Sequence variants of a minibinder against phosphatidate phosphatase APP1

The target is a Mucorales protein containing the phosphatidate phosphatase APP1 catalytic domain.

Target sequence: MILQNTFFRKAKEIPGMSSVYQAWSAEGVKFHYVSNSPWQVYPALQEFLKDNSFPEGSIHLRMVSTQSLILGKPGKHKWDSITTILEDFPKRKFILIGDSGEIDPEIFARIYQRYPDQVVKIFIHDVTSKRAKHADRQAASRTDSFYDGIKKMIAGELTSSSSSSSNGGPKRVNTSSEKAMDAMLTPEVPDNQQQVMDPTVPLKTKLEQFEQRMQRVSAGMRYGVFTVFSTATQLLHDPEVAEELYMAKGNLE

Starting binder sequence: MYVLVETYAGDYFVREIPDTDEALEKLKKDLIGYMKDLKIITKEEYEAQFAKYDPSPEAINAL

Backbone model:
């Protein structure tokens, strides 16, 4: 059984996902689509799934009042939807699919911690590494300007090189409800605050921050549960999913 | 009251809810997009459906 998150945009960004899902559907996998999109998009979403040959499944969208949409609690809706499904099917095995541009890794890590026997695989689509590499190249250029400013400051001049970075990554959510959910799911201080306050510690690149985030959320999981992927083919050929599907067929005997 | 729910994924689960019209209407609202159909069932049917539809390995692999 597969829980797909934020699929409306993801289905367009990952070529071949409908083929992977169709192959899994032919093996008897059931689908539950979970999104923070408001219910107003439901008809368009149904038509999109049908037109792009995604398997039929349940669709869990956010119920929107005027204020709840503005306040935004994306982690709460996903948590509530996913845990409801897991509790309705307490003996089933689940594959969770999400993306690195949202708090899906943190949500899925907490779901795994609470339901470790039901969560057999977590896939996280990497929407972060290319942007992080680009931002790191820009920061390297700004770092060179920063060192020139330090040299001038030692000589009695201070250059107004921008110390504020434009690379604040939209993946780190800044709404109050998302910050609260982030604190509830990830009890740590944001990575950048430690770096900024201690000049003797080398600054972490955005790519290093992403890699450490993925290592942190996966640290307590069984071997093979957590996979970051870039292509749909990686899902289709995953050895842990193949083993689970084989075991399910073997139990038919 | 006990209910049997068919999902849009083509599977089934059972729940116990308060035996009131308000609880039933709230459930229907809460399960929009998840629930395709709902049937009120007896406690005996609930226990039998739990054994049939809440998956054991045998129930999943009875094909």
């Amino acid at each position: 059984m597969i829980l797909q998150n934020t699929f409306f945009r993801k289905a367009k960004e990952i070529p071949g996902m409908s083929s992977v899902y169709q192959a899994w559907s032919a093996e008897g996998v059931k689908f539950h689509y979970v999104s923070n999109s408001p219910w107003q998009v439901y008809p368009a979403l149904q038509e999109f799934l049908k037109d792009n040959s995604f398997p039929e499944g349940s669709i869990h969208l956010r119920m929107v009042s005027t204020q709840s949409l503005i306040l935004g609690k994306p982690g709460k809706h996903k948590w509530d939807s996913i845990t409801t499904i897991l509790e309705d099917f307490p003996k089933r095995k689940f594959i969770l699919i999400g993306d690195s541009g949202e708090i899906d890794p943190e949500i899925f890590a907490r779901i795994y911690q609470r339901y470790p026997d039901q969560v057999v695989k977590i896939f996280i689509h990497d929407v972060t590494s290319k942007r992080a590499k680009h931002a790191d190249r820009q920061a390297a250029s700004r770092t060179d300007s920063f060192y020139d400013g330090i040299k001038k400051m030692i000589a009695g001049e201070l250059t107004s090189s921008s110390s504020s970075s434009s690379n604040g990554g939209p993946k780190r959510v800044n709404t109050s409800s998302e910050k609260a959910m982030d604190a509830m799911l990830t009890p740590e201080v944001p990575d950048n605050q430690q770096q900024v306050m201690d000049p003797t510690v080398p600054l972490k690149t955005k790519l290093e921050q992403f890699e450490q985030r993925m290592q942190r959320v996966s640290a307590g999981m069984r071997y093979g549960v957590f996979t970051v992927f870039s292509t749909a083919t990686q899902l289709l050929h995953d050895p842990e999913v193949a083993e689970e599907l084989y075991m399910a067929k073997g139990n038919l005997e | 009251m006990y209910v049997l729910v068919e999902t849009y994924a083509g599977d089934y689960f059972v729940r116990e809810i308060p035996d009131t019209d308000e609880a039933l209407e709230k459930l229907k609202k809460d399960l929009i997009g998840y629930m395709k159909d709902l049937k009120i069932i007896t406690k005996e049917e609930y226990e039998a459906q739990f054994a049939k539809y809440d998956p054991s390995p045998e129930a999943i692999n009875a094909l």

All structures and binding effects described here are computed predictions, not laboratory measurements.

The first design mutates the starting binder with Phe13Val and is predicted to bind far worse. Phe13, on the binder's second strand, rests against target Asp88 and Phe89. Valine probably covers this patch less well, although the variant cannot be placed reliably on the target. The starting binder remains the current lead.

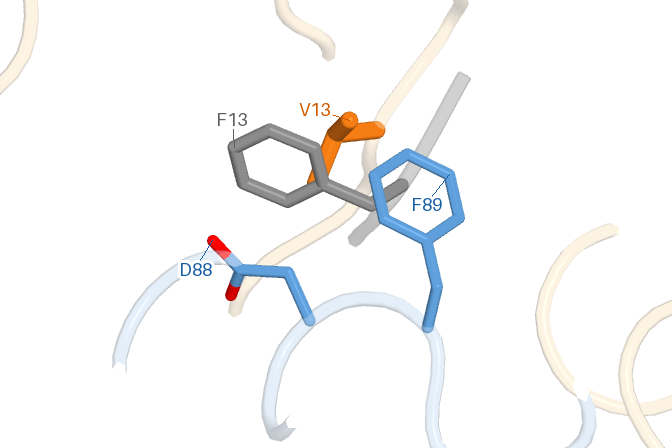
Phe13Val overlaid on the earlier pose, with the old side chain gray, the new one orange, and target Asp88 and Phe89 blue. These views use one predicted model apiece and draw its polar contacts as dashes; some don't hold up in repeat predictions, and the text doesn't count them.

With Asp11Arg + Arg15His + Pro55Ser, the modelled interaction gets much weaker. In the current lead, Asp11 and Arg15 form salt bridges with target Arg92 and Asp88, respectively, while binder Pro55 only grazes the surface. Disrupted charge pairing is a plausible cause, but the variant has no dependable pose and the mutations' effects cannot be separated.

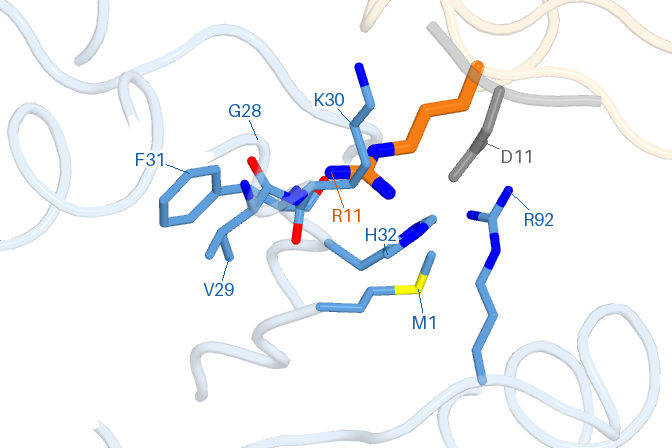
Asp11Arg overlaid on the earlier pose, near target Lys30, His32 and Arg92.

Asn61Phe is predicted to stabilize the complex greatly. Asn61, on the binder's fourth strand, has no persistent partner. Phenylalanine packs against target Tyr21, Tyr33 and Ile97, and its backbone hydrogen-bonds to target His32 and Val34. Binder Asp54 and Glu58 also gain contacts with target Arg92, suggesting that the ring helps seat the whole segment. This design becomes the current lead.

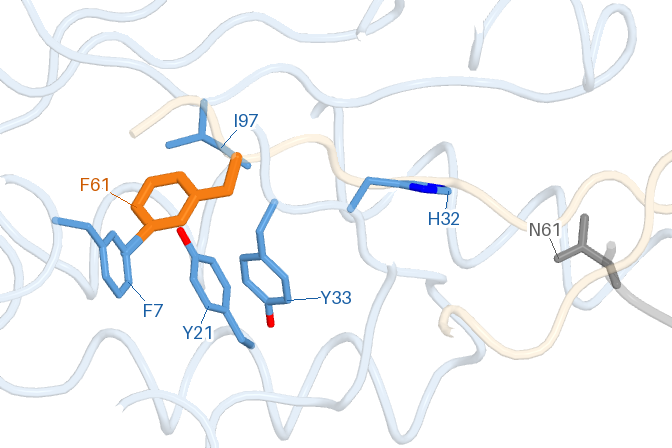
Asn61Phe among target Tyr21, Tyr33 and Ile97, with the old binder overlaid on the new pose.

Phe13Val, repeated in this background, is predicted to bind far worse. Valine still touches target Asp88 and Phe89, and binder Leu63 gains a backbone hydrogen bond to target Ser35. Merely reaching the patch seems insufficient; the broad face of phenylalanine probably matters.

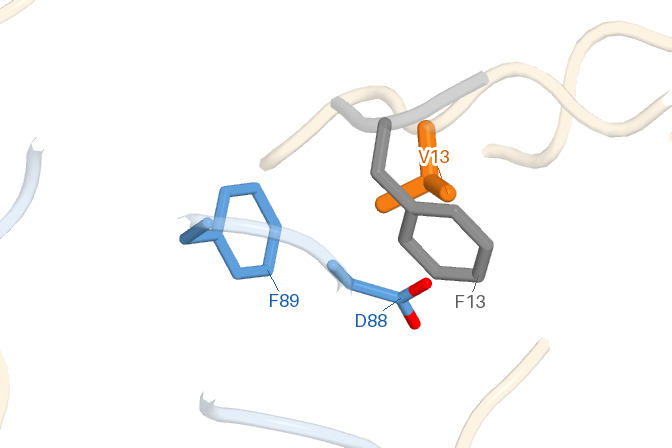
Phe13Val beside target Asp88 and Phe89.

Ala9Thr weakens the modelled interaction. Ala9 lies in a binder loop that skims target residues 30–32 and 56–58. Threonine adds packing against target Lys30 and Gly57 and a backbone hydrogen bond to that lysine. In so close a space, these extra contacts may reflect crowding by the branched side chain.

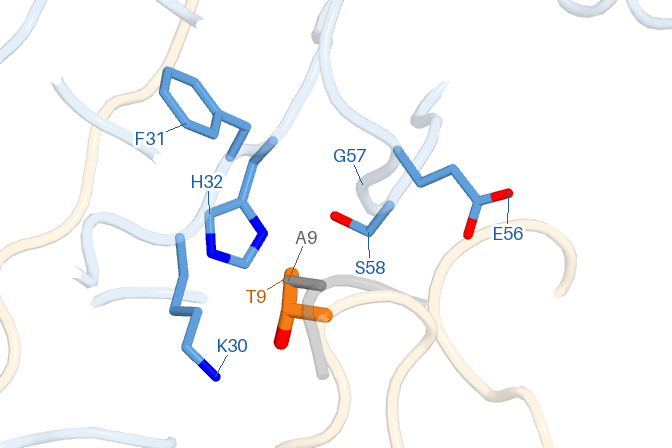
Ala9Thr near target Lys30, His32 and Gly57.

Phe50Gln is predicted to bind better and becomes the current lead. Either residue, in the binder's second helix, makes a backbone hydrogen bond to target Lys91. Elsewhere, binder Phe61 gains contact with target Phe31, while binder Pro57 leaves target Ala248. These shifts do not clearly explain the improvement.

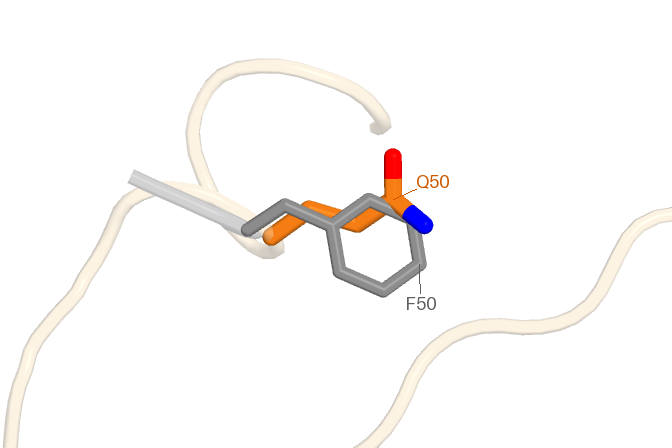
Phe50Gln, with no target residue near enough to draw.

Ala62Ser leaves predicted binding essentially unchanged. Both residues touch target Phe108 and pair with the backbone of target Ile97. Serine trades packing against target Lys78 for hydrogen bonds to it and to target Asp104, which may only repay the cost of stripping water from the hydroxyl. Alanine stays.

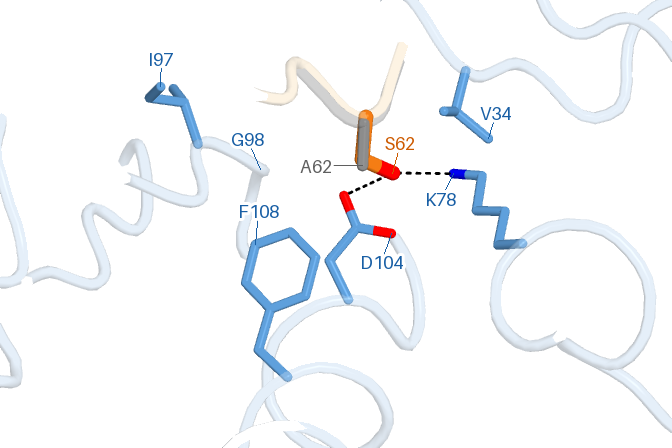
Ala62Ser among target Lys78, Ile97, Asp104 and Phe108.

Ala9Thr + Phe13His + Ser56Asp is predicted to destabilize the complex severely. Binder Thr9 again engages target Lys30, binder His13 keeps its packing partners and hydrogen-bonds to target Asp88, and loop position 56 remains peripheral. Binder Asp54 loses its backbone hydrogen bond to target Arg92, and packing against target Trp24 and Phe31 is lost at binder positions 59 and 61. Ala9Thr is unfavorable alone, but the other mutations' shares are unknown.

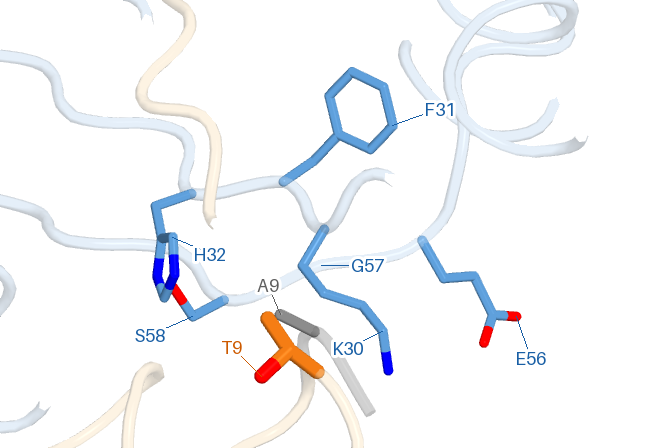
Ala9Thr in the combined design, near target Lys30 and His32.

With Gln50Leu, the modelled interaction is about as strong as before, and the current lead keeps glutamine. The backbone hydrogen bond to target Lys91 persists. Since polar and aliphatic residues fare alike, the earlier gain may come from removing phenylalanine.

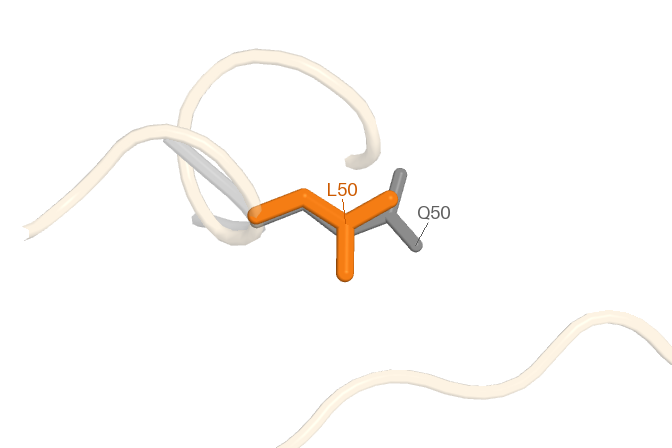
Gln50Leu, with no target residue within drawing range.

Ala59Tyr is predicted to bind worse. Alanine, in the fourth strand, fits against target Trp24 and Phe31 while its backbone pairs with target Lys30 and His32. Tyrosine loses these contacts and only brushes target Val29 and Leu245, and binder Ile60 parts from target His32. The ring appears too bulky for the strand to lie properly.

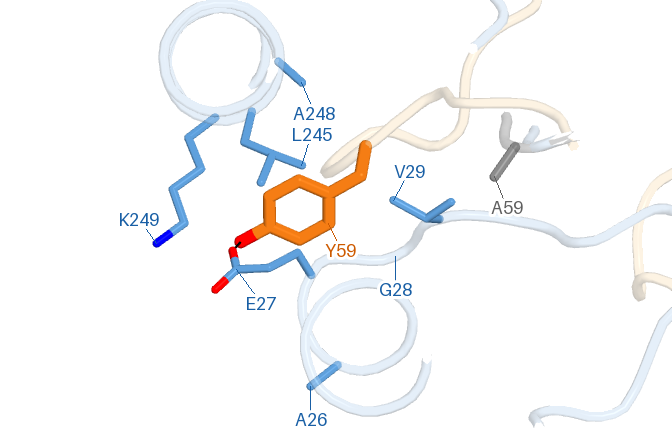
Ala59Tyr near target Val29 and Leu245, with the old binder overlaid on the new pose.

Ala9Leu makes the modelled interaction far weaker. Leucine presses against target Gly57, which alanine scarcely reaches. Meanwhile binder Gly33 loses its backbone pairing with target Ile59, and binder Thr7 and Tyr34 separate from target Phe89 and Ile85, respectively. Bulk here probably pushes neighboring parts of the binder away.

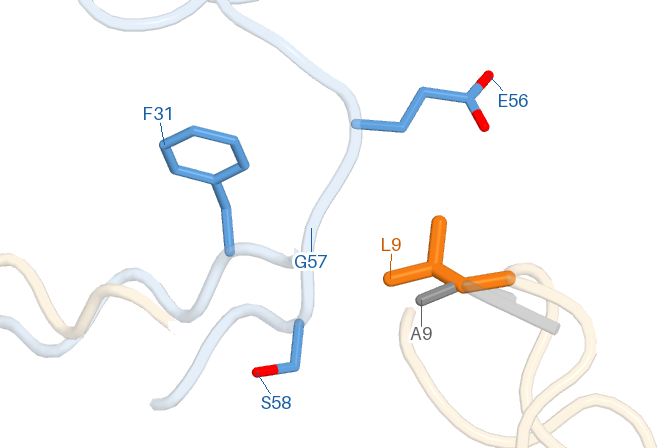
Ala9Leu near target Glu56, Gly57 and Ser58, with the old binder overlaid on the new pose.

Ala9Val + Tyr34Met + Ile60Trp is predicted to bind much worse. In the current lead, loop residue Tyr34 lies against target Ser58, His60, Ile85 and Phe89 and hydrogen-bonds to target Asp88. Binder Ile60 nestles among target Ile82, Ile85, Phe94 and Leu96. Methionine lacks tyrosine's ring and hydroxyl, and valine and tryptophan may overfill their sites, but no reliable pose emerges and no single mutation can be blamed.

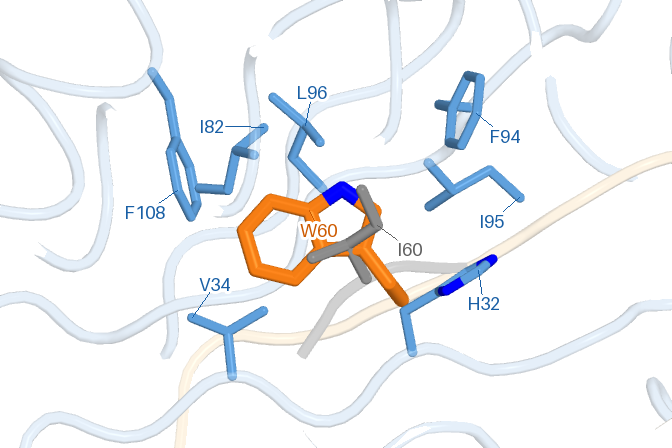
Ile60Trp among target Ile82, Phe94 and Leu96.

Gln50Leu + Glu58Ile + Phe61Asn is predicted to stabilize the complex, and all three mutations pass into the current lead. Binder Leu50 keeps the bond to target Lys91. In the fourth strand, Ile58 gives up glutamate's salt bridge to target Arg92 and hydrogen bond to target His32, but packs against target Phe89 as well as Arg92 and Phe94. Binder Asn61 now retains the backbone pairing and hydrogen-bonds to target Tyr21. Hydrophobic packing at 58 may hold the strand without a ring at 61, though no design tests Glu58Ile alone.

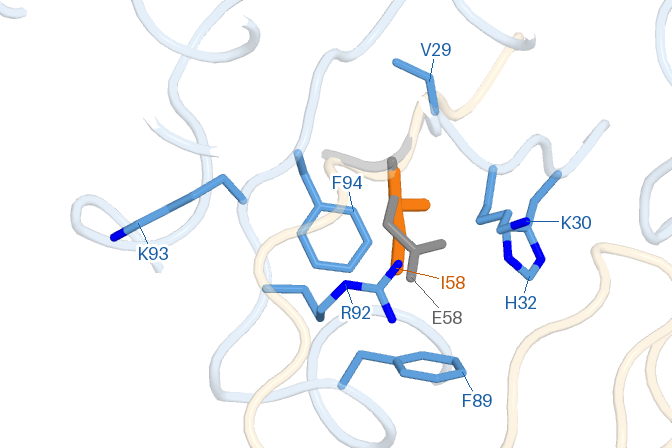
Glu58Ile among target His32, Phe89, Arg92 and Phe94.

Asn61Tyr is predicted to bind about equally well and is not kept. Tyrosine preserves the backbone pairing and the packing against target Tyr21 and Tyr33, reaching target Ile97 but losing the hydrogen bond to Tyr21. Once the strand is seated, a ring apparently adds little.

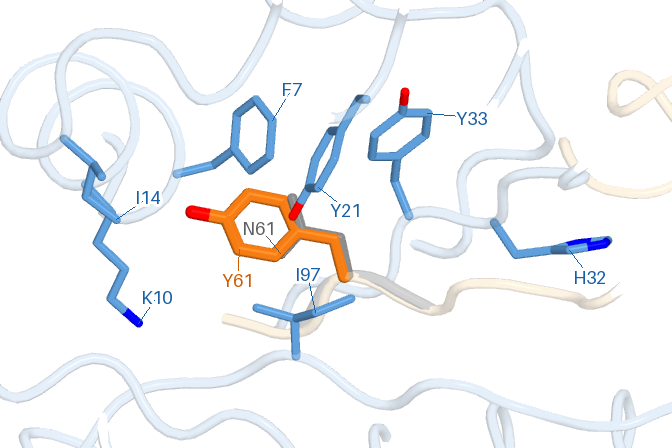
Asn61Tyr among target Tyr21, Tyr33 and Ile97.

Ala9Ser makes no appreciable difference to the modelled interaction, so alanine remains. Both residues touch target His32, although binder Ile32 and Tyr34 lose contact with target Trp39 and Ser58, respectively. Tolerance of serine suggests that size matters more here than polarity.

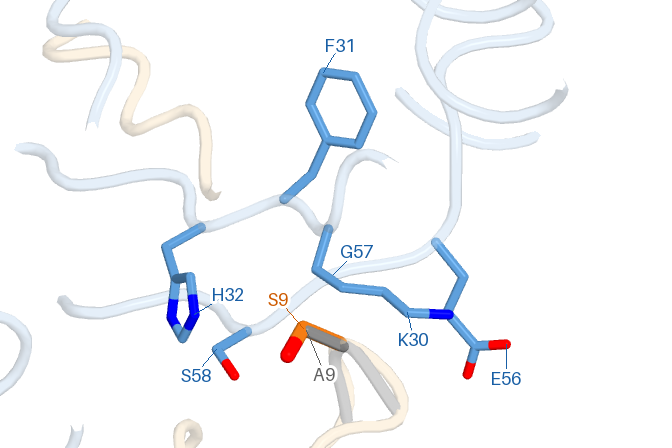
Ala9Ser near target His32, Gly57 and Ser58.

Ala62Leu is predicted neither to stabilize nor to destabilize the complex, and is not adopted. Leucine extends alanine's contacts to target Val34, Ile82 and Asp104, but binder Ile32, Tyr34 and Ala59 lose packing against target Trp39, Ser58 and Trp24, respectively. The gains and losses may cancel.

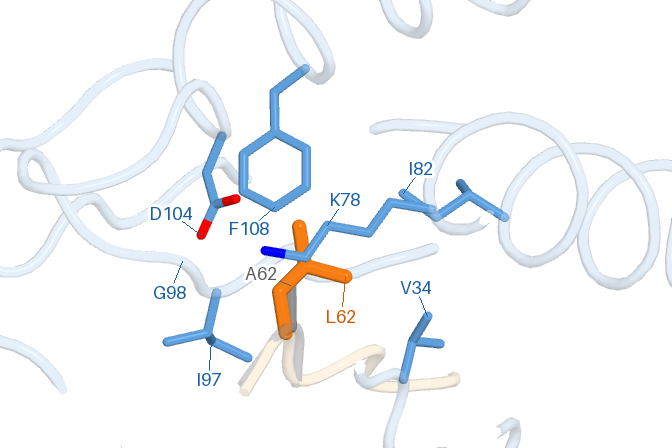
Ala62Leu among target Val34, Lys78, Ile82, Asp104 and Phe108.

The best design overall therefore differs from the start by Phe50Leu + Glu58Ile, with position 61 back at asparagine. It is predicted to bind far better than the starting binder, and its interface is modelled with confidence.

Final binder sequence: MYVLVETYAGDYFVREIPDTDEALEKLKKDLIGYMKDLKIITKEEYEAQLAKYDPSPIAINAL

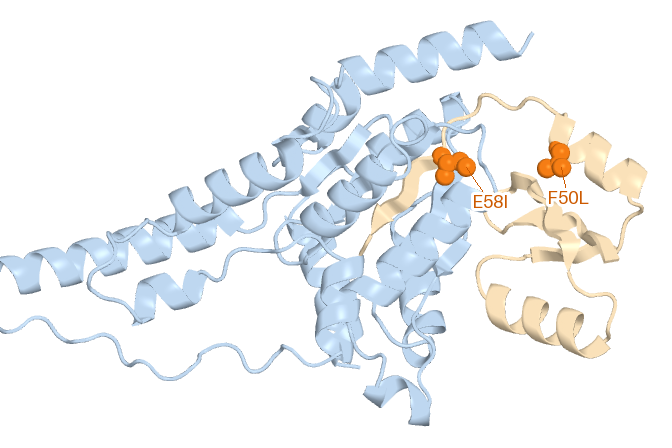
The final complex, with the target pale blue, the binder pale orange and the side chains changed by Phe50Leu + Glu58Ile as orange spheres.

The predictions favor a binder whose residues 58–62 form a strand pairing with target backbone on both sides, along residues 30–34 and 93–97. That strand does well with isoleucine at 58 and 60 and a small alanine at 59. Position 61 benefits from phenylalanine alongside Glu58, but accepts asparagine or tyrosine in the final background. Position 62 tolerates alanine, serine or leucine, and helix position 50 prefers glutamine or leucine to phenylalanine.

Around target Asp88, Phe89 and Arg92, the favored binder keeps Phe13, together with Tyr34 and the charged Asp11 and Arg15, although those three are varied only in combinations. The predictions argue against valine at binder position 13, anything larger than alanine or serine at 9, and a bulky ring at 59.